The target is a bacterial acyl-CoA thioester hydrolase.

Target sequence: MLSTSVEIRVRYEETDQMGVVYHGKYFTWFEVARVHLLDRIGFPYSELERKGFLLPVLNCAAKFRAPALFDDRLKVEARITDIPVARISLDYRVSRKDVLLAEGGTTHAFVSKEGKLVRPPKGFLRGVELCMHRQTSSQSSEELT

Starting minibinder: GKSITREIPGSEENLRRVFKLFEEFKKKDPSLELTLEKKEGKFLSVKIEGKDPEAFFKALQAS

The two are predicted to dock like this:
């Protein structure tokens, strides 16, 4: 499925006095990666809102394996897990180099500004599909060489 | 390691209490792992894997 990754550098304000990140910040990092993925599919969060769509979190989950520390450089990956028909489901991985620190997942609904459940905006599903094709095509080209 | 899962009311206060205790217990047991799931804002499913997950939940209930 379609994925993206971003680099996060752990800031001092995100840590306790021992330099260990407050685990609640992982959900903020998931959001950063999710926003980046929406940008890539051509539906930035700001454009969704301008078009009258909100994307609230319905469910979230995380598994914490190892701590993140001040000044770590983290790779945060976000991946759409299923074709988004009515809802968007994503999973996330947070790593320091090759060490997996945490995994997570979120599900989201499309909601109008009046708070009612709505279907995704026209072209959203196509945008996801087109980005998946570009991602797959690029990977196949790299493997041929 | 042992594994225990409990559901508690899904509130910001409960989430912070779980994180605080996890950080404290992780110092004593580096193998400790926490899995959280919050469904539709109603309940927080808390899974603890480690040497003594029962102690974790006793502390959570007391806090």
């Amino acid at each position: 499925m379609l994925s993206t990754s971003v680099e996060i550098r752990v800031r001092y304000e995100e840590t306790d006095q021992m330099g260990v990140v407050y685990h609640g910040k992982y959900f903020t990092w998931f959001e950063v990666a999710r926003v980046h993925l929406l940008d890539r599919i051509g539906f930035p969060y700001s454009e969704l809102e301008r078009k009258g769509f909100l994307l609230p979190v319905l469910n979230c989950a995380a598994k914490f394996r190892a701590p993140a520390l001040f000044d770590d450089r983290l790779k945060v990956e976000a991946r759409i897990t299923d074709i988004p028909v009515a809802r968007i489901s994503l999973d996330y991985r947070v790593s320091r180099k090759d060490v997996l620190l945490a995994e997570g997942g979120t599900t989201h609904a499309f909601v109008s500004k009046e708070g009612k459940l709505v279907r995704p905006p026209k072209g959203f599903l196509r945008g996801v599909e087109l980005c998946m094709h570009r991602q797959t095509s690029s990977q196949s080209s790299e493997e041929l060489t | 390691g042992k594994s225990i899962t409990r559901e508690i009311p899904g509130s910001e206060e409960n989430l912070r209490r779980v994180f605080k205790l996890f950080e404290e217990f992780k110092k004593k047991d580096p193998s400790l792992e926490l899995t959280l799931e919050k469904k539709e804002g109603k309940f927080l499913s808390v899974k603890i894997e480690g040497k003594d997950p029962e102690a974790f939940f006793k502390a959570l209930q007391a806090s």

Nothing here was measured: the structures were computed, and each effect comes from comparing predicted interfaces.

## Trial 1

The first trial combined R16F + L34P + E40K. The binder's R16 only grazed the target's Y22. L34, in the binder's second strand, paired backbone to backbone with target F64 and packed against it, while E40 hydrogen-bonded through its backbone to target L58 and N59.

The set was predicted to be strongly deleterious and was dropped. No reliable bound structure emerged. Proline is a natural suspect, since it lacks the backbone NH used in strand pairing, but the swaps were not separated.

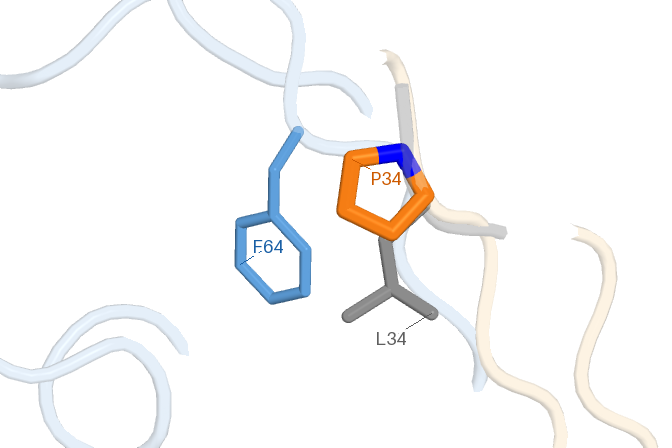
L34P beside target F64, with the old side chain in gray, the new one in orange and the target in blue. Each close-up shows one of several predicted models, with close polar atoms joined by dashes; the text follows the consensus of the predictions, so the two can differ.

## Trial 2

Next came F19Y + F22W + K38I. On the binder's first helix, F19 packed against target Y22, H23, G24 and F64, and F22 against H23 and F64. K38, in the second strand, paired with the backbone of target C60.

Together these were expected to help, and the design became the running best. Y19 stayed against H23 and F64 and added a hydrogen bond to the backbone of target V21. The larger W22 spread across target F64, R65, A66 and P67, and I38 added packing on C60. Binder E12 and L15 also reached H23, though binder E23 lost its hydrogen bond there. Any of the swaps could account for the gain.

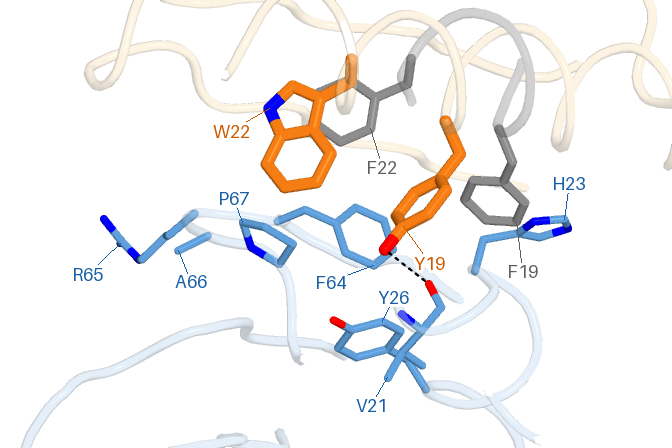
F19Y and F22W with target V21, H23, F64 and R65 to P67.

## Trial 3

L15K changed a helix residue that rested against the target's H23.

It was predicted to be beneficial and was carried forward. K15 packed on H23 just as the leucine had, so the contacts do not explain the improvement.

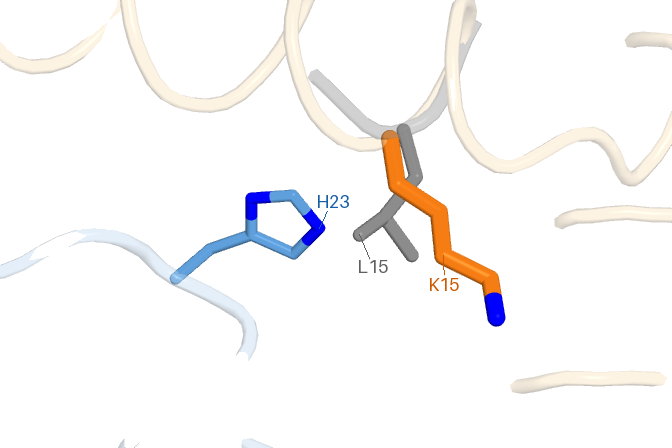
L15K next to target H23.

## Trial 4

In K15V + E33Q + T35F, the binder's K15 had been touching target H23. On the second strand, E33 formed salt bridges with target K63 and R65, and T35 packed on K63.

This combination was expected to hurt badly and was not kept. V15 and F35 retained their partners, but Q33 offered only neutral hydrogen bonds to K63 and R65. Binder E49 lost its salt bridge to K63, and Y19 its bond to target V21. Weaker charge pairing may have contributed.

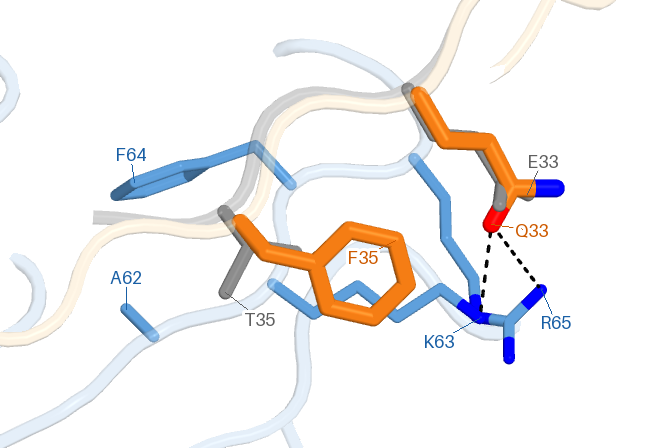
E33Q and T35F beside target A62 to R65.

## Trial 5

Y19F + E33G removed the binder hydroxyl that bonded to target V21, along with the acidic side chain that paired with target K63 and R65.

The prediction was strongly deleterious, leaving the running best in place. The binder could no longer be positioned with confidence. The starting design had formed an interface with F19, which casts some suspicion on G33: glycine has no charge and tends to destabilize strands.

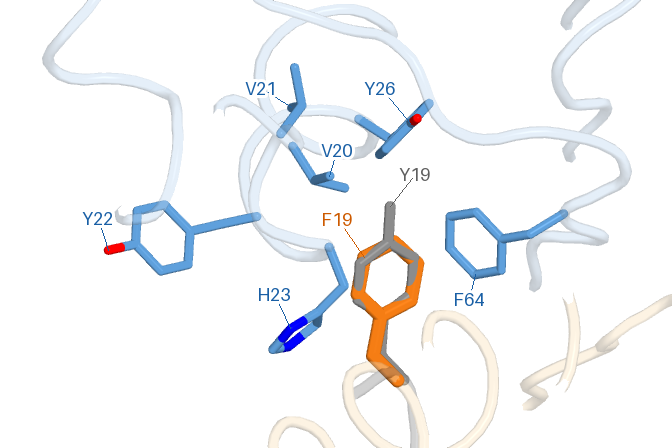
Y19F among target V20 to H23, Y26 and F64.

## Trial 6

This trial made W22L + E23S + E37M. The binder's W22 covered target F64 through P67, E23 touched target V20 near the like-charged D16, and E37 lay against target A61.

The swaps were expected to hurt considerably and were discarded. L22 touched H23 instead of the tryptophan's patch, S23 made little contact, and M37 stayed on A61. Binder Y19 also lost its bond to V21, and L36 its packing on F64. Smaller helix side chains probably left that part of the target poorly covered.

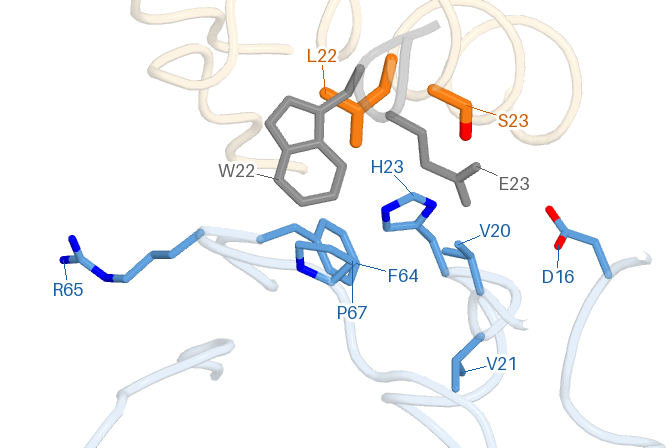
W22L and E23S near target D16, V20, H23, F64 and P67.

## Trial 7

K26A + L34F + L36I altered the binder around target F64. K26 hydrogen-bonded to the backbone of target R65 and touched A66. L34 and L36 both packed on F64 while pairing with the backbones of F64 and A62, respectively.

The changes were predicted to be highly deleterious and went no further. With no dependable model of the complex, the cause is uncertain. Alanine cannot make the lysine's hydrogen bond, and a bulkier or differently branched side chain might fit poorly against F64.

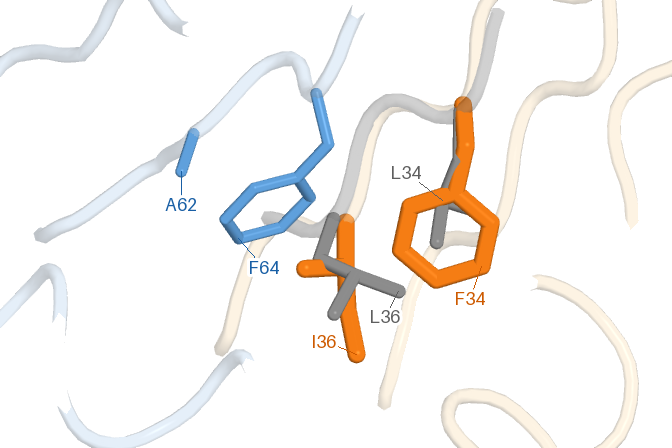
L34F and L36I beside target A62 and F64.

## Trial 8

T35E placed an acid on the binder's second strand, where threonine had packed against target K63.

On its own, the swap was expected to hurt, so threonine stayed. E35 touched K63 without forming a salt bridge, and the bridge from binder E49 disappeared. As with F35 earlier, a larger side chain may have disturbed the arrangement around that lysine. An opposite charge nearby does not guarantee a pairing.

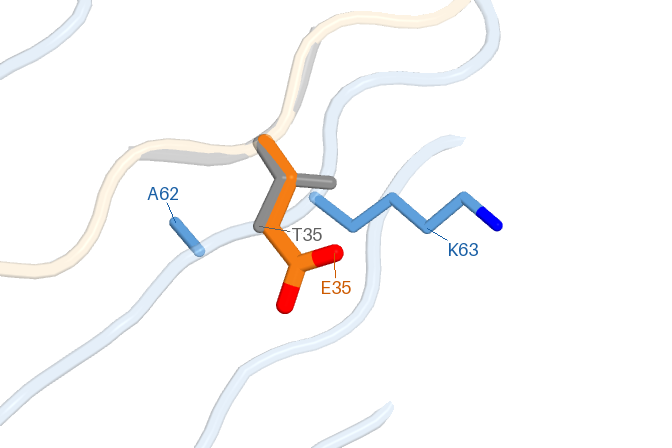
T35E beside target A62 and K63.

## Trial 9

R16K + I38Q + E49R involved three parts of the binder. R16 brushed target H23, I38 paired with and packed on target C60, and E49, in the third strand, formed a salt bridge with target K63.

The trio was predicted to be deleterious and was set aside. K16 packed on H23, but Q38 kept only the backbone pairing and R49 had no steady partner. Lost packing on C60 or the reversed charge could have outweighed new contacts from binder K39 and E40.

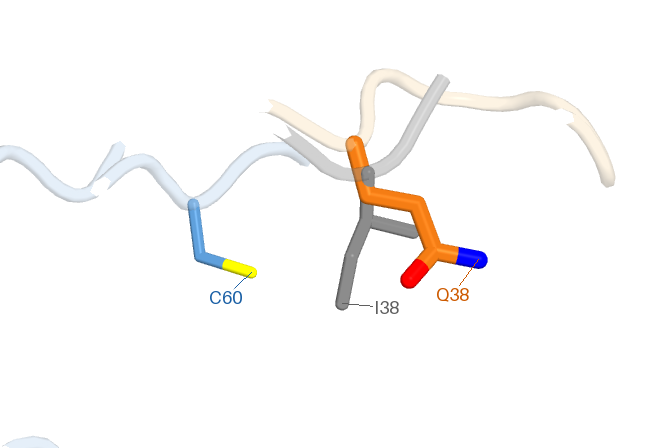
I38Q next to target C60.

## Trial 10

Y19N + T35M replaced the binder ring that packed on target H23 and F64 and bonded to V21, plus the threonine against target K63.

These swaps were expected to hurt a great deal, and neither was kept. N19 hydrogen-bonded to H23 but reached neither V21 nor F64. M35 scarcely met the target, and binder E49 again lost K63. The new polar contacts apparently could not make up for what was lost.

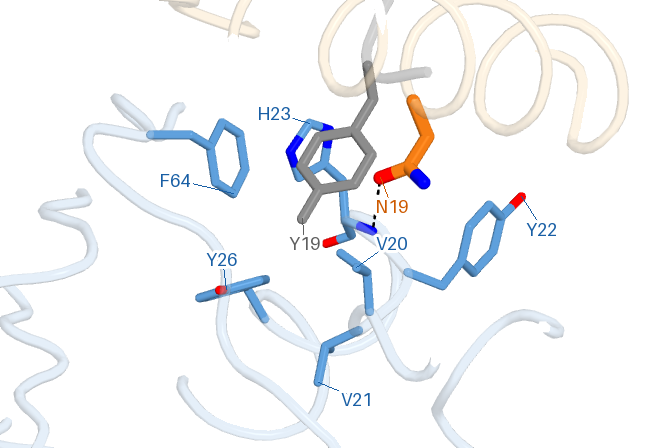
Y19N among target V20 to H23, Y26 and F64.

## Trial 11

W22L returned in W22L + E37I + E49Q. The binder's W22 had spanned target F64 to P67, E37 had touched A61, and E49 had paired with K63.

The result was predicted to be strongly deleterious, so the running best stood. No convincing bound arrangement was found. Both trials containing L22 fared very poorly, suggesting that this site favors a broad ring, although neither isolated that swap.

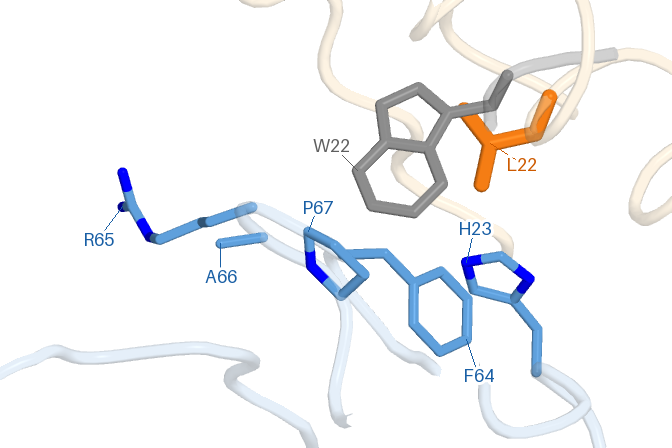
W22L with target H23 and F64 to P67.

## Trial 12

I38L moved the branch point of a binder side chain that packed on target C60 alongside their backbone pairing.

The swap was expected to hurt, and isoleucine was retained. Like Q38, L38 held the backbone bond but lost the packing, while binder K39 and E40 gained contacts nearby. Isoleucine branches close to the backbone, which suits strands and probably puts its bulk where C60 can meet it.

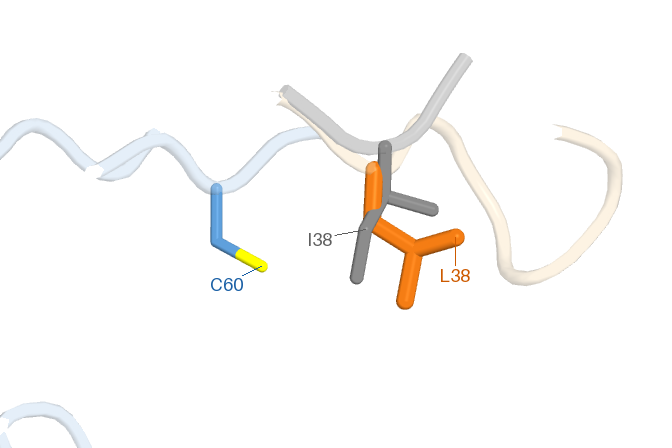
I38L next to target C60.

## Trial 13

S3I + E23L paired a first-strand position that had no steady target contact with a helix position. There, the binder's E23 touched target V20 and sat near the acidic target D16.

The pair was predicted to be beneficial and became the running best. L23 packed on V20 and P67 with no charge to repel D16, while I3 made no lasting target contact. Binder E40 regained its backbone pairing with L58. L23 is the likelier contributor, though it was not tested alone. The gain came despite losing the salt bridge from binder E49 to K63, so that bridge appears dispensable.

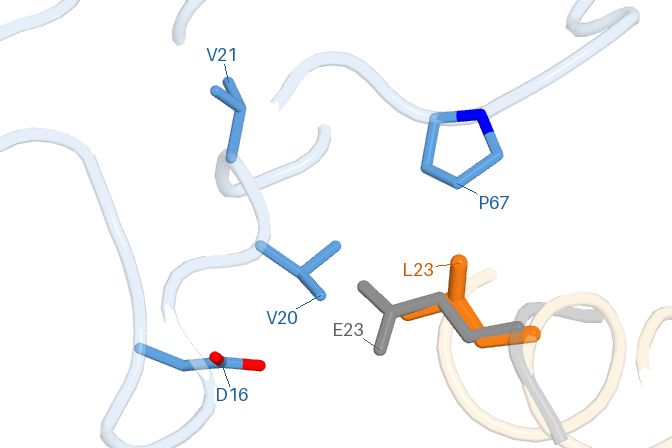
E23L with target D16, V20, V21 and P67.

## Trial 14

In I8M + E37S + E40M, the binder's I8 had no steady target partner, E37 packed on target A61, and E40 paired with the backbone of target L58.

The predicted effect was neutral, and the swaps were not adopted. M8 stayed out of the interface and S37 only skimmed C60 and A61. M40 kept the pairing, packed on L58 and made a backbone bond to N59, with no evident net benefit.

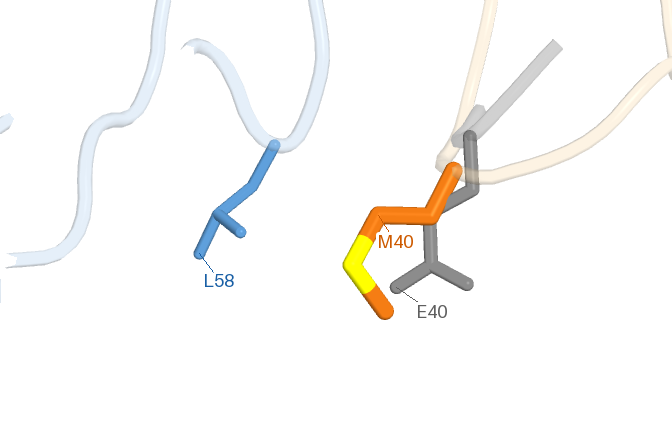
E40M beside target L58.

## Trial 15

I8M + E37S repeated the swaps at the binder's noncontacting I8 and at E37, against target A61, while leaving E40 alone.

This too was predicted to be neutral and was not carried forward. S37 again made only glancing contact, suggesting that packing on A61 matters little. The similar outcomes with and without M40 imply that it added little as well.

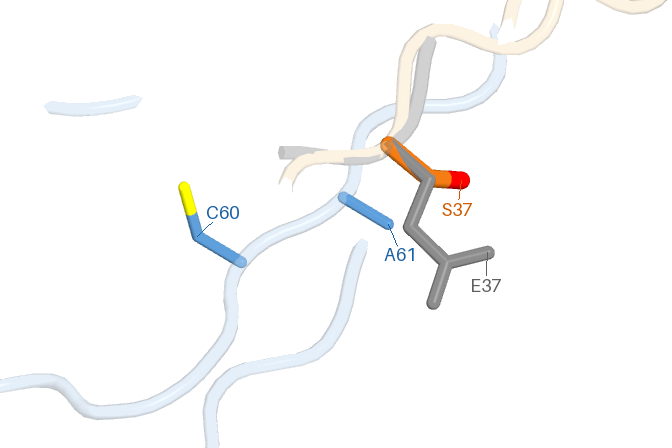
E37S beside target C60 and A61.

## Trial 16

G10A added a methyl group in a binder loop with no steady target contact.

It was expected to make no real difference, and glycine remained. A10 also stayed clear of the target, so the loop seems to tolerate this small change.

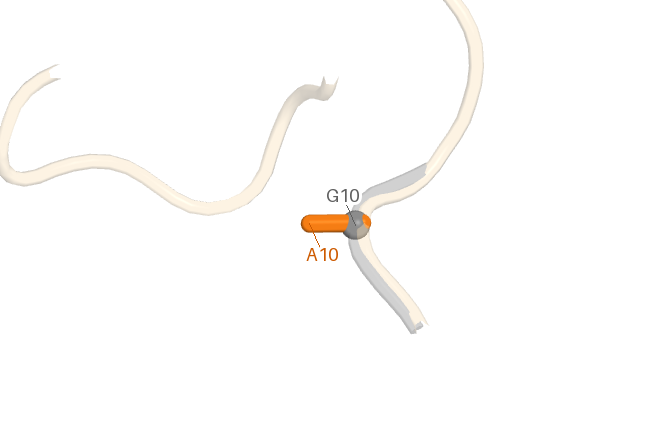
G10A, with no target residue close enough to draw.

## Trial 17

E33R + K39L changed both ends of the binder's second strand. E33 formed salt bridges with target K63 and R65, and K39 packed on target N59.

The two were predicted to be deleterious and were rejected. R33 still touched K63 and R65 but now set a positive charge beside theirs, and L39 lost steady contact. Binder W22 slipped off P67, and E40 off L58. Repulsion is a plausible cause, consistent with the losses in the other trials that removed this acid.

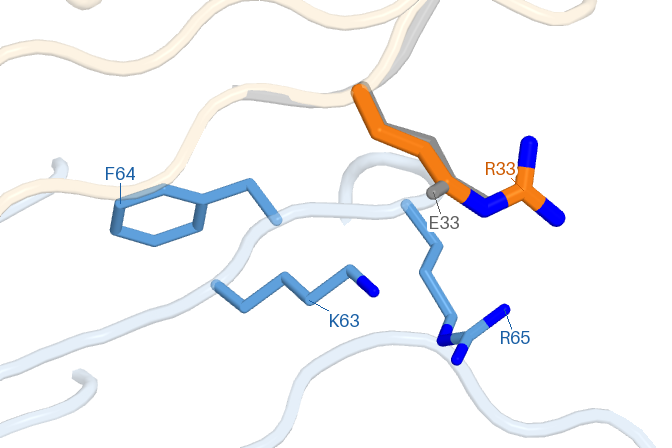
E33R facing target K63, F64 and R65.

## Trial 18

Y19L replaced the binder tyrosine that bonded to the backbone of target V21 and packed on Y22, H23 and F64.

Alone, it was expected to hurt severely, and tyrosine stayed. L19 kept Y22 and H23 but lost V21 and F64, while binder E12 and K15 came away from H23. Tyrosine's long ring and hydroxyl probably tie these parts of the site together in a way that neither leucine nor asparagine could.

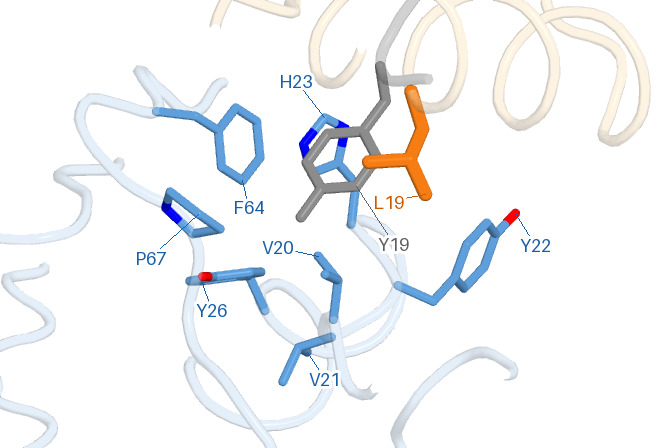
Y19L among target V20 to H23, F64 and P67.

## The final design

The best design came from trial 13 and carried S3I + L15K + F19Y + F22W + E23L + K38I. It was predicted to be far better than the start, with a confidently modelled interface.

Final sequence: GKIITREIPGSEENKRRVYKLWLEFKKKDPSLELTLEIKEGKFLSVKIEGKDPEAFFKALQAS

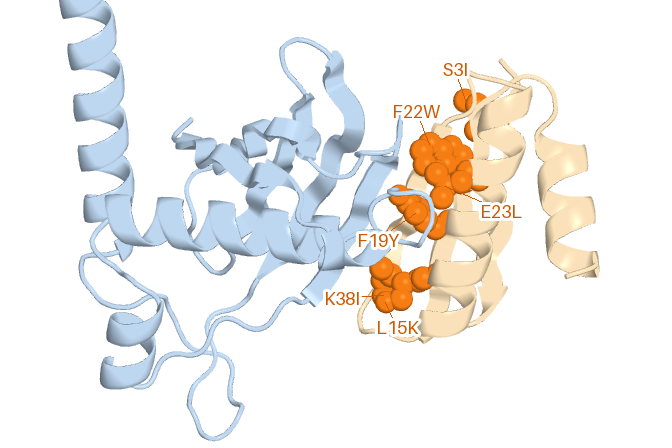
The final complex, with the target in pale blue, the binder in pale orange and side chains that differ from the start as orange spheres.

## What this target wants

The predictions favor a binder strand paired along target L58 to F64, through the backbones of binder positions 34, 36, 38 and 40. The best design had leucines at 34 and 36 against F64. Single swaps supported isoleucine over leucine at 38, against C60, and threonine over glutamate at 35. An acid at 33 appears to suit target K63 and R65.

On the binder helix, the clearest preference was for tyrosine at 19, reaching target V21, H23 and F64. Combined swaps pointed to tryptophan at 22 across F64 to P67, and leucine at 23 against V20 and P67. Lysine was favored over leucine at 15, while E12 and K26 supplied hydrogen bonds to target H23 and the R65 backbone.

The predictions argue against shrinking the rings at binder 19 and 22, removing or reversing the charge at 33, or enlarging 35. More tentatively, they disfavor proline in the paired strand and an acid near target D16. Binder positions 8, 10 and 37, and the side chain at 40, tolerated the neutral swaps tried and look like places with room to vary.